# Substitutions in a minibinder against a DeoR family transcriptional regulator

The target was a DeoR family transcriptional regulator from Clostridia.

Target sequence: MEERRNEILKELDRKGRVKVTDLSKEFGCSEVTIRNDIKAMDIEGLLKRTHGGAVKVETETERKYSAETIYRNVTQKKQIAEAAYEFLDDRDTIIIDDASTSFYLAQEIKNHPEKRIAVVTNSLIAGNELAGVGHVELFMIGGYVTGHLAATMGDVAIQNMSKFHVDKAFIGVHSINFNVGLTSIATPQMEVKKAIMKAAEKVYVLADSSKFGGGYLSVICPTNEVDKIITDDGVSKEDIQKAKELDIPLVIA

Starting binder sequence: SFESMIDNEVYALLSHLADLANDYAGDTDQDDDDEQDDIADEQREALRKIAALKGRLSPEARATMRQALQNAIAKGLSPENRRRARRILQ

Folding the sequences together gives this model.
Amino acid sequence: MEERRNEILKELDRKGRVKVTDLSKEFGCSEVTIRNDIKAMDIEGLLKRTHGGAVKVETETERKYSAETIYRNVTQKKQIAEAAYEFLDDRDTIIIDDASTSFYLAQEIKNHPEKRIAVVTNSLIAGNELAGVGHVELFMIGGYVTGHLAATMGDVAIQNMSKFHVDKAFIGVHSINFNVGLTSIATPQMEVKKAIMKAAEKVYVLADSSKFGGGYLSVICPTNEVDKIITDDGVSKEDIQKAKELDIPLVIA
Amino acid sequence: SFESMIDNEVYALLSHLADLANDYAGDTDQDDDDEQDDIADEQREALRKIAALKGRLSPEARATMRQALQNAIAKGLSPENRRRARRILQ
Repeated sequence: MEERRNEILKELDRKGRVKVTDLSKEFGCSEVTIRNDIKAMDIEGLLKRTHGGAVKVETETERKYSAETIYRNVTQKKQIAEAAYEFLDDRDTIIIDDASTSFYLAQEIKNHPEKRIAVVTNSLIAGNELAGVGHVELFMIGGYVTGHLAATMGDVAIQNMSKFHVDKAFIGVHSINFNVGLTSIATPQMEVKKAIMKAAEKVYVLADSSKFGGGYLSVICPTNEVDKIITDDGVSKEDIQKAKELDIPLVIA
Repeated sequence: SFESMIDNEVYALLSHLADLANDYAGDTDQDDDDEQDDIADEQREALRKIAALKGRLSPEARATMRQALQNAIAKGLSPENRRRARRILQ
């Protein structure tokens, strides 16, 4: 029981979430036994129950500013972040935005002290992750902060982003449409993304495969104005072929 | 300058809903119906909060709300959440 619950916590740390059915198979226990463990652990505050399993308990900062988006598609986001990290050079100055995939890039940077990186960010969660990390020089962009987004935005954020010139920027988007471009909700936050793109010599888009399609949102820029779009292996063969035909710089992690 | 705090709160909710619509549409794992139910619950909460605030939005934020809700409907809301979003658009 105690050893089984410790293994559940290890899986949560690795994957961000677990399913009762997977744990039942893995441990050779009934689903009832696993559900009872998860219920007890939820009561103890060690995890958060869901309909079919459990998710990682957020830190105080993450709970205050988080949407559960951070804990969805964690494997894919980590793969994208690992691939994005390989584009970093020692002593690069970069900007990362508030996208959940950008947070996993911040973790990748933190965990690899062999590269000294200067990071500019408007993400409170990425900033908290990188604060005090010895091989990271961190600059936090101030500005207006809203409830569900742990990020600064508004005129102050735009003005301060505009004072930087960096080697590389890593940004997320709401949707990628090959006929329309990179799109986002038409908000003050979209203007921060534009300021980030203008501040960098190279722009990398971090987008899990769920982002492909749609396009009823406001256009940030055409897809050919970024240097790479880094995605996971869930991207369709049709989209891979279309990206190739359009000479879109797609990288599959 | 500083605009409306209500507008900015709704912008954050609309951004969150767009992410949830992507997650809902992107979940092709057939044995993960509980994941889709969890995403649908998050969609419902975002829509409830948007509905509660919509009457206090500026004209600009209302236009953004309409665009974002139409995107979410097209991209991937649960059947019940599509109905909720359409009601907000009325």

Nothing was measured in the laboratory; all structures and changes in binding are computed predictions.

1. The double substitution A74Q/K75Q, in binder helix 3, was predicted to weaken binding. In the starting design, A74 lay against target Y216, and K75 hydrogen-bonded to the backbone of target S210 and F212. Glutamine is shorter than lysine and uncharged, so it may have served those backbone groups less well. However, the candidate could not be placed reliably, and the two effects were not separable. The starting design remained the parent.

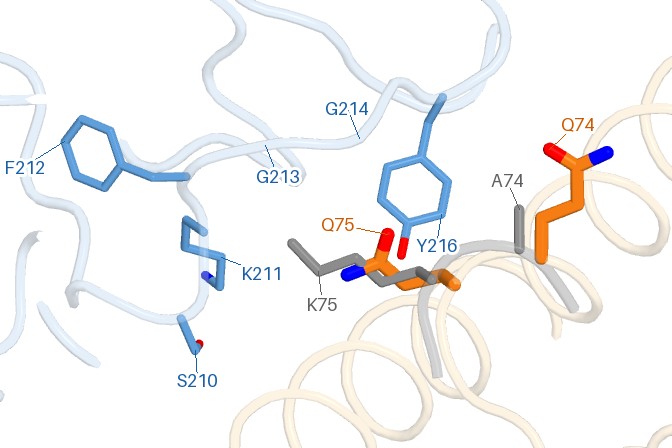
Binder substitutions A74Q/K75Q near target S210, F212 and Y216, with old side chains in gray, new ones in orange and target residues in blue. The close-ups each come from a single predicted structure, whose polar contacts are dashed; the text counts only contacts that most of the models share.

2. With Y11R/E35D, computed binding went down sharply. Binder Y11, in helix 1, had rested on target T187 and P188, while E35, in helix 2, had formed a salt bridge with target R72. Aromatic rings pack well against proline, and losing that fit was one possible cause. No dependable binding mode emerged, so neither substitution could be singled out, and both were dropped.

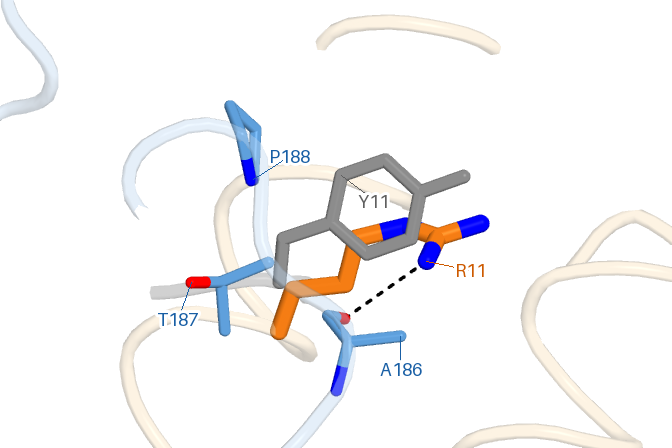
Binder substitution Y11R beside target A186, T187 and P188.

3. The modelled interaction became much weaker with N22V/E35R. Binder N22, in helix 1, had hydrogen-bonded to the backbone of target H174 and touched target S210 and K211. A valine side chain cannot make that bond, and arginine at position 35 could be repelled by target R72. Either might have contributed, but the candidate's placement was too uncertain to tell. The parent was retained.

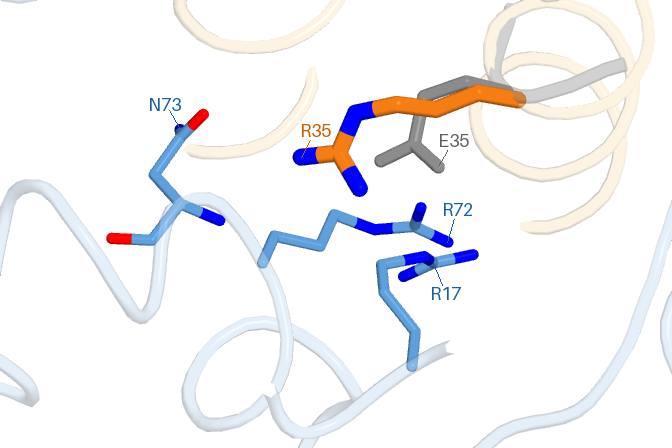
Binder substitution E35R, superimposed on the parent's pose, with target R17, R72 and N73.

4. D27A was predicted to strengthen binding, and this candidate became the parent. Neither aspartate nor alanine at this helix 1 position made a lasting target contact, although binder Q67 gained a hydrogen bond to target S218 elsewhere. Local contacts therefore did not explain the result. Alanine favors helices more than aspartate does and may have steadied the binder's fold.

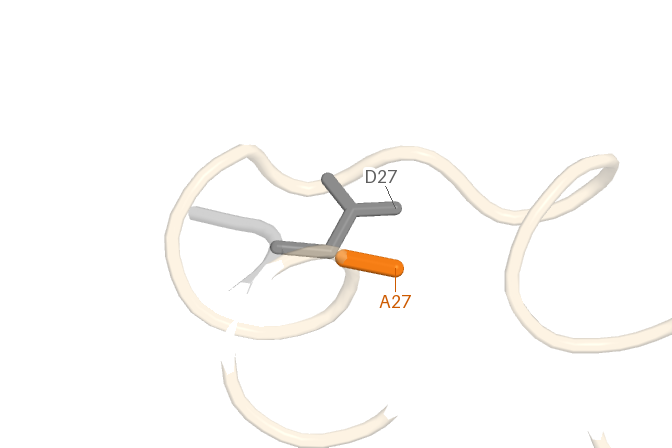
Binder substitution D27A, with no target residue near enough to be shown.

5. Computed binding went up with A18V/D37A, and both substitutions were carried forward. In binder helix 1, A18 had touched target H174 and I185, whereas V18 touched only H174. In helix 2, position 37 stayed against target H51. Elsewhere, binder D38 gained a hydrogen bond to target T50, binder Q67 bonded to the backbone of target A186, and binder Q70 met target Y216, while binder E35 and D38 lost salt bridges to target R17. A larger nonpolar group at 18 or less crowded negative charge on helix 2 may have helped, but neither was tested alone.

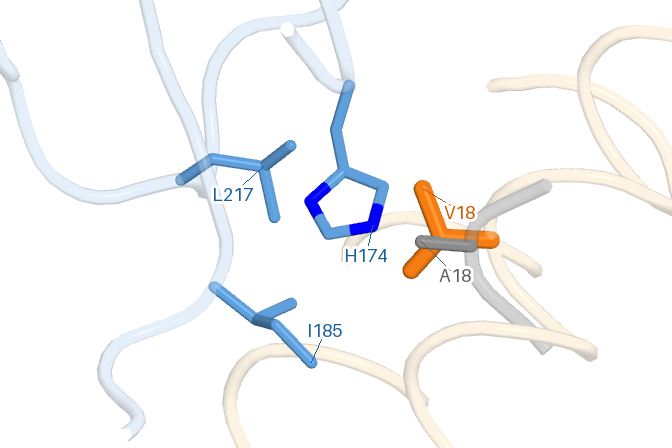
Binder substitution A18V with target H174, I185 and L217.

6. N71Y, in binder helix 3, made the modelled interaction stronger and was added to the parent. Asparagine had contacted only target L217. Tyrosine lay against target S175, G215, Y216 and L217 and hydrogen-bonded to S175, suggesting that a broad ring with a polar tip suited this surface. Binder K75 also gained a hydrogen bond to the backbone of target G213 and contact with G214. In exchange, binder Q67 lost its bond to the backbone of target Y216, Q70 left that same residue, and A12 eased away from target L149.

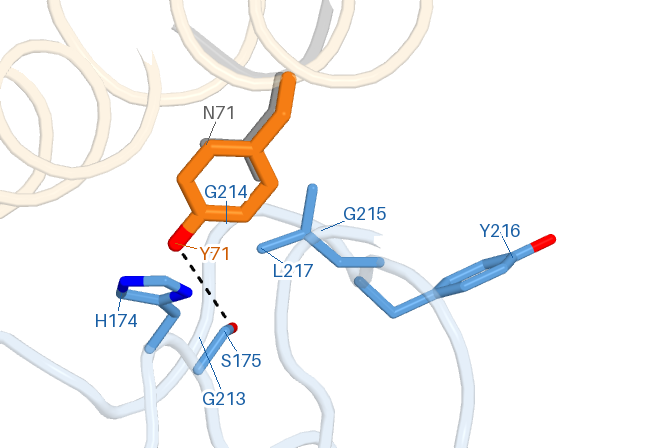
Binder substitution N71Y with target S175, G215, Y216 and L217.

7. M5H left computed binding essentially unchanged. Binder M5, in helix 1, had only grazed target Y144, whereas histidine hydrogen-bonded to it. Binder T64 gained contact with target I185, and binder Y71 lost contact with target Y216. The new bond may have done little more than replace bonds to water. The substitution was not kept.

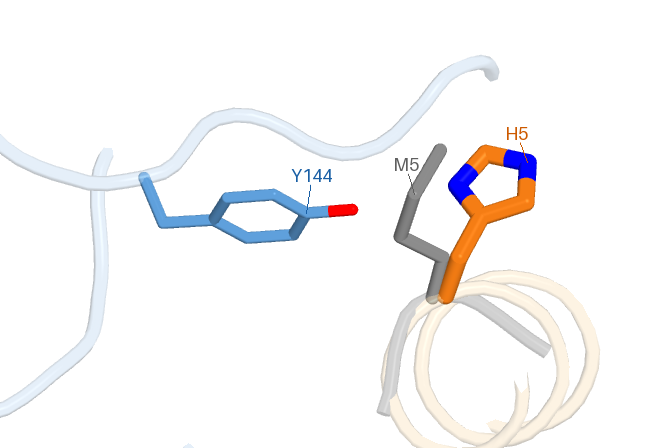
Binder substitution M5H next to target Y144.

8. K75T was predicted to diminish binding and was set aside. The binder's lysine had hydrogen-bonded to the backbone of target S210, F212 and G213 and lain against G214. Threonine made no persistent target contact. It was probably too short to reach this site, where backbone carbonyls could accept hydrogen bonds from lysine's charged tip.

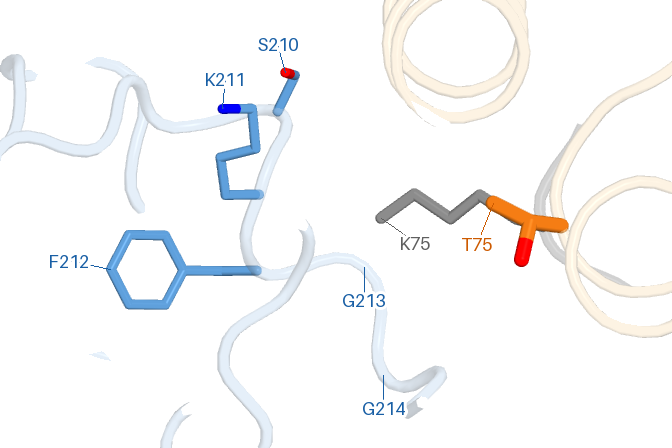
Binder substitution K75T with target S210 through G214.

9. The modelled interaction held about level with D23N, and the parent stayed as it was. At this helix 1 position, asparagine preserved the packing against target R72 and the hydrogen bond to target N73, but gave up the salt bridge with R72. The negative charge therefore appeared dispensable when the other contacts remained.

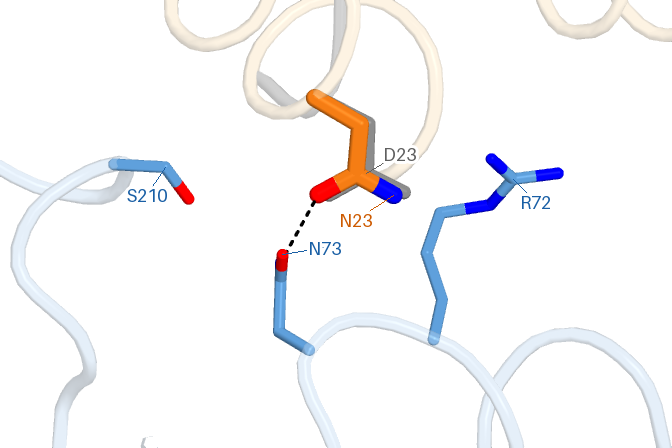
Binder substitution D23N near target R72 and N73.

10. A12L had little predicted effect on binding and was not adopted. Alanine, in binder helix 1, had only brushed target L149, while leucine settled against the target loop at G147, H148 and L149. Packing was lost between binder N8 and target Y144 and between binder D23 and target R72, which may have offset the added contact.

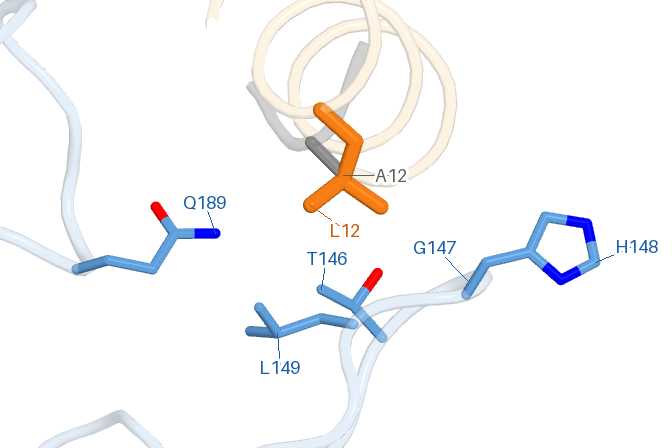
Binder substitution A12L beside target G147, H148 and L149.

11. With H16K, computed binding stayed about the same. Histidine, in binder helix 1, had scarcely reached target T69, whereas lysine formed a salt bridge with target E68. Binder D23 meanwhile lost its packing and salt bridge with target R72, so one ion pair seemed to have been traded for another. The parent kept H16.

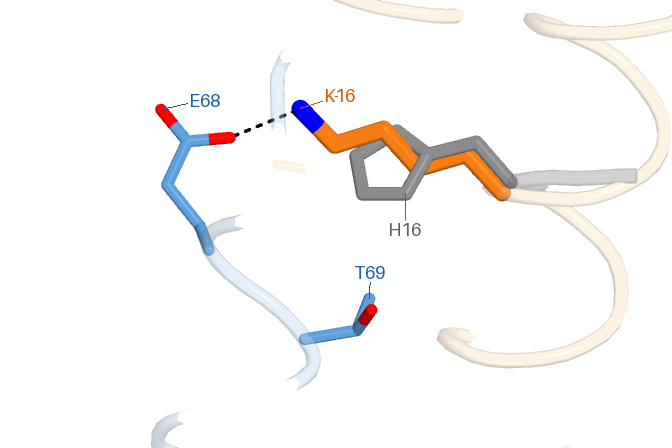
Binder substitution H16K with target E68 and T69.

12. M5F was predicted neither to boost nor to diminish binding appreciably. Phenylalanine turned methionine's marginal contact with target Y144 into packing, and binder A12 drew against target L149. Together with M5H, this suggested that closer contact with Y144 from this position, whether polar or aromatic, offered little. M5 was retained.

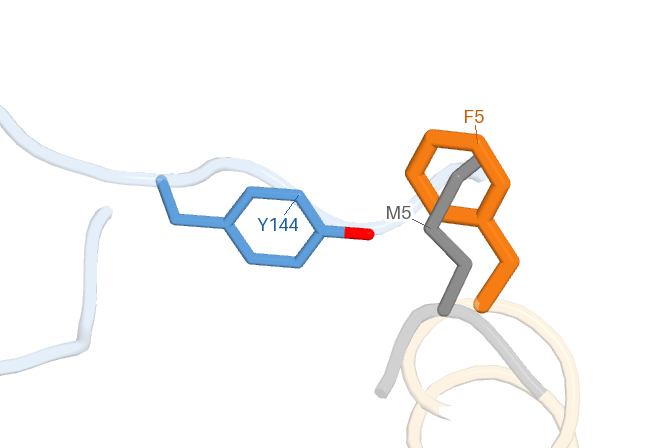
Binder substitution M5F next to target Y144.

13. Y71I made the modelled interaction far weaker and was rejected. Isoleucine still touched target G215 and L217, but lacked tyrosine's hydrogen bond to S175 and its packing against S175 and Y216. Binder N22 and D38 also lost packing with target S210 and T50, respectively, and binder D23 lost its salt bridge with target R72. Hydrophobicity alone thus appeared insufficient at position 71, although the roles of ring and hydroxyl were not separated.

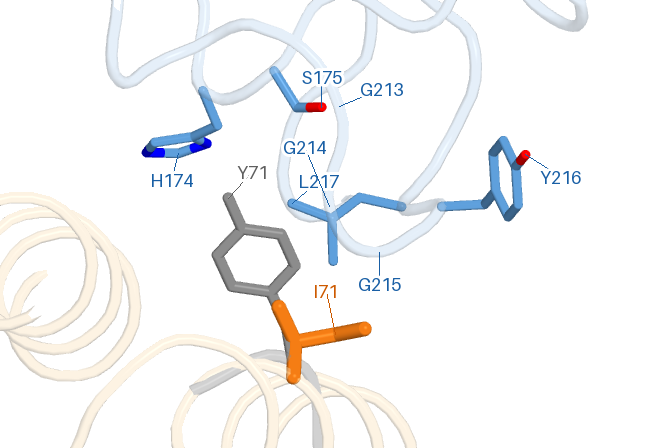
Binder substitution Y71I with target S175, G215, Y216 and L217.

14. Computed binding hardly moved with E35V, and the parent was unchanged. In the parent, binder E35 formed salt bridges with target R17 and R72, whereas valine merely skimmed target K19. These bridges apparently added little net benefit. Their loss alone was thus unlikely to explain candidates 2 and 3, which pointed instead to Y11R and N22V, or to specific penalties from aspartate or arginine at 35.

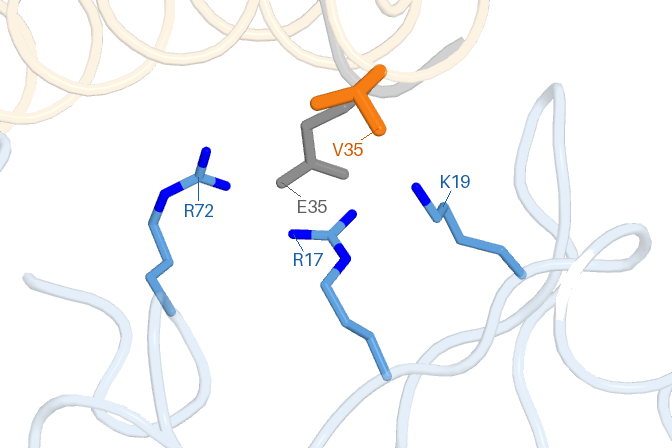
Binder substitution E35V near target R17, K19 and R72.

The best design overall was candidate 6, carrying A18V/D27A/D37A/N71Y. Its predicted binding was much stronger than that of the starting design, and its interface was modelled with confidence.

Final binder sequence: SFESMIDNEVYALLSHLVDLANDYAGATDQDDDDEQADIADEQREALRKIAALKGRLSPEARATMRQALQYAIAKGLSPENRRRARRILQ

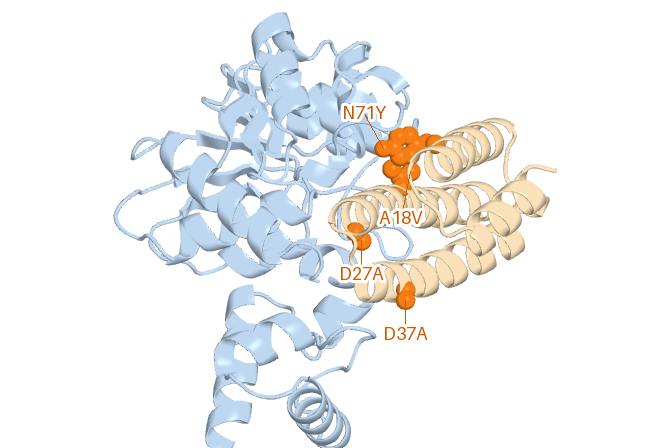
The final complex, with the target in pale blue, the binder in pale orange and side chains that differ from the start as orange spheres.

The predictions most clearly favored two side chains on binder helix 3: tyrosine at 71, bonding to target S175 and covering the G215–L217 loop, and lysine at 75, reaching the target backbone at S210, F212 and G213. Shorter, branched replacements, isoleucine at 71 and threonine at 75, were disfavored. Alanine was preferred to aspartate at binder position 27, outside the interface.

On the less direct evidence of paired substitutions, the predictions favored an aromatic residue at binder 11 against target T187 and P188, a hydrogen-bonding amide at 22 for the backbone of target H174, and small nonpolar residues at 18 and 37 beside target H174 and H51. The combinations Y11R/E35D and N22V/E35R were ones to avoid. Binder D32, D38 and D41 supplied acidic partners for target K19, R17 and H51, respectively, but were never varied. The charge at either binder 23 or 35 could be removed at little predicted cost, and extra contacts from 5, 12 or 16 brought no clear computed gain.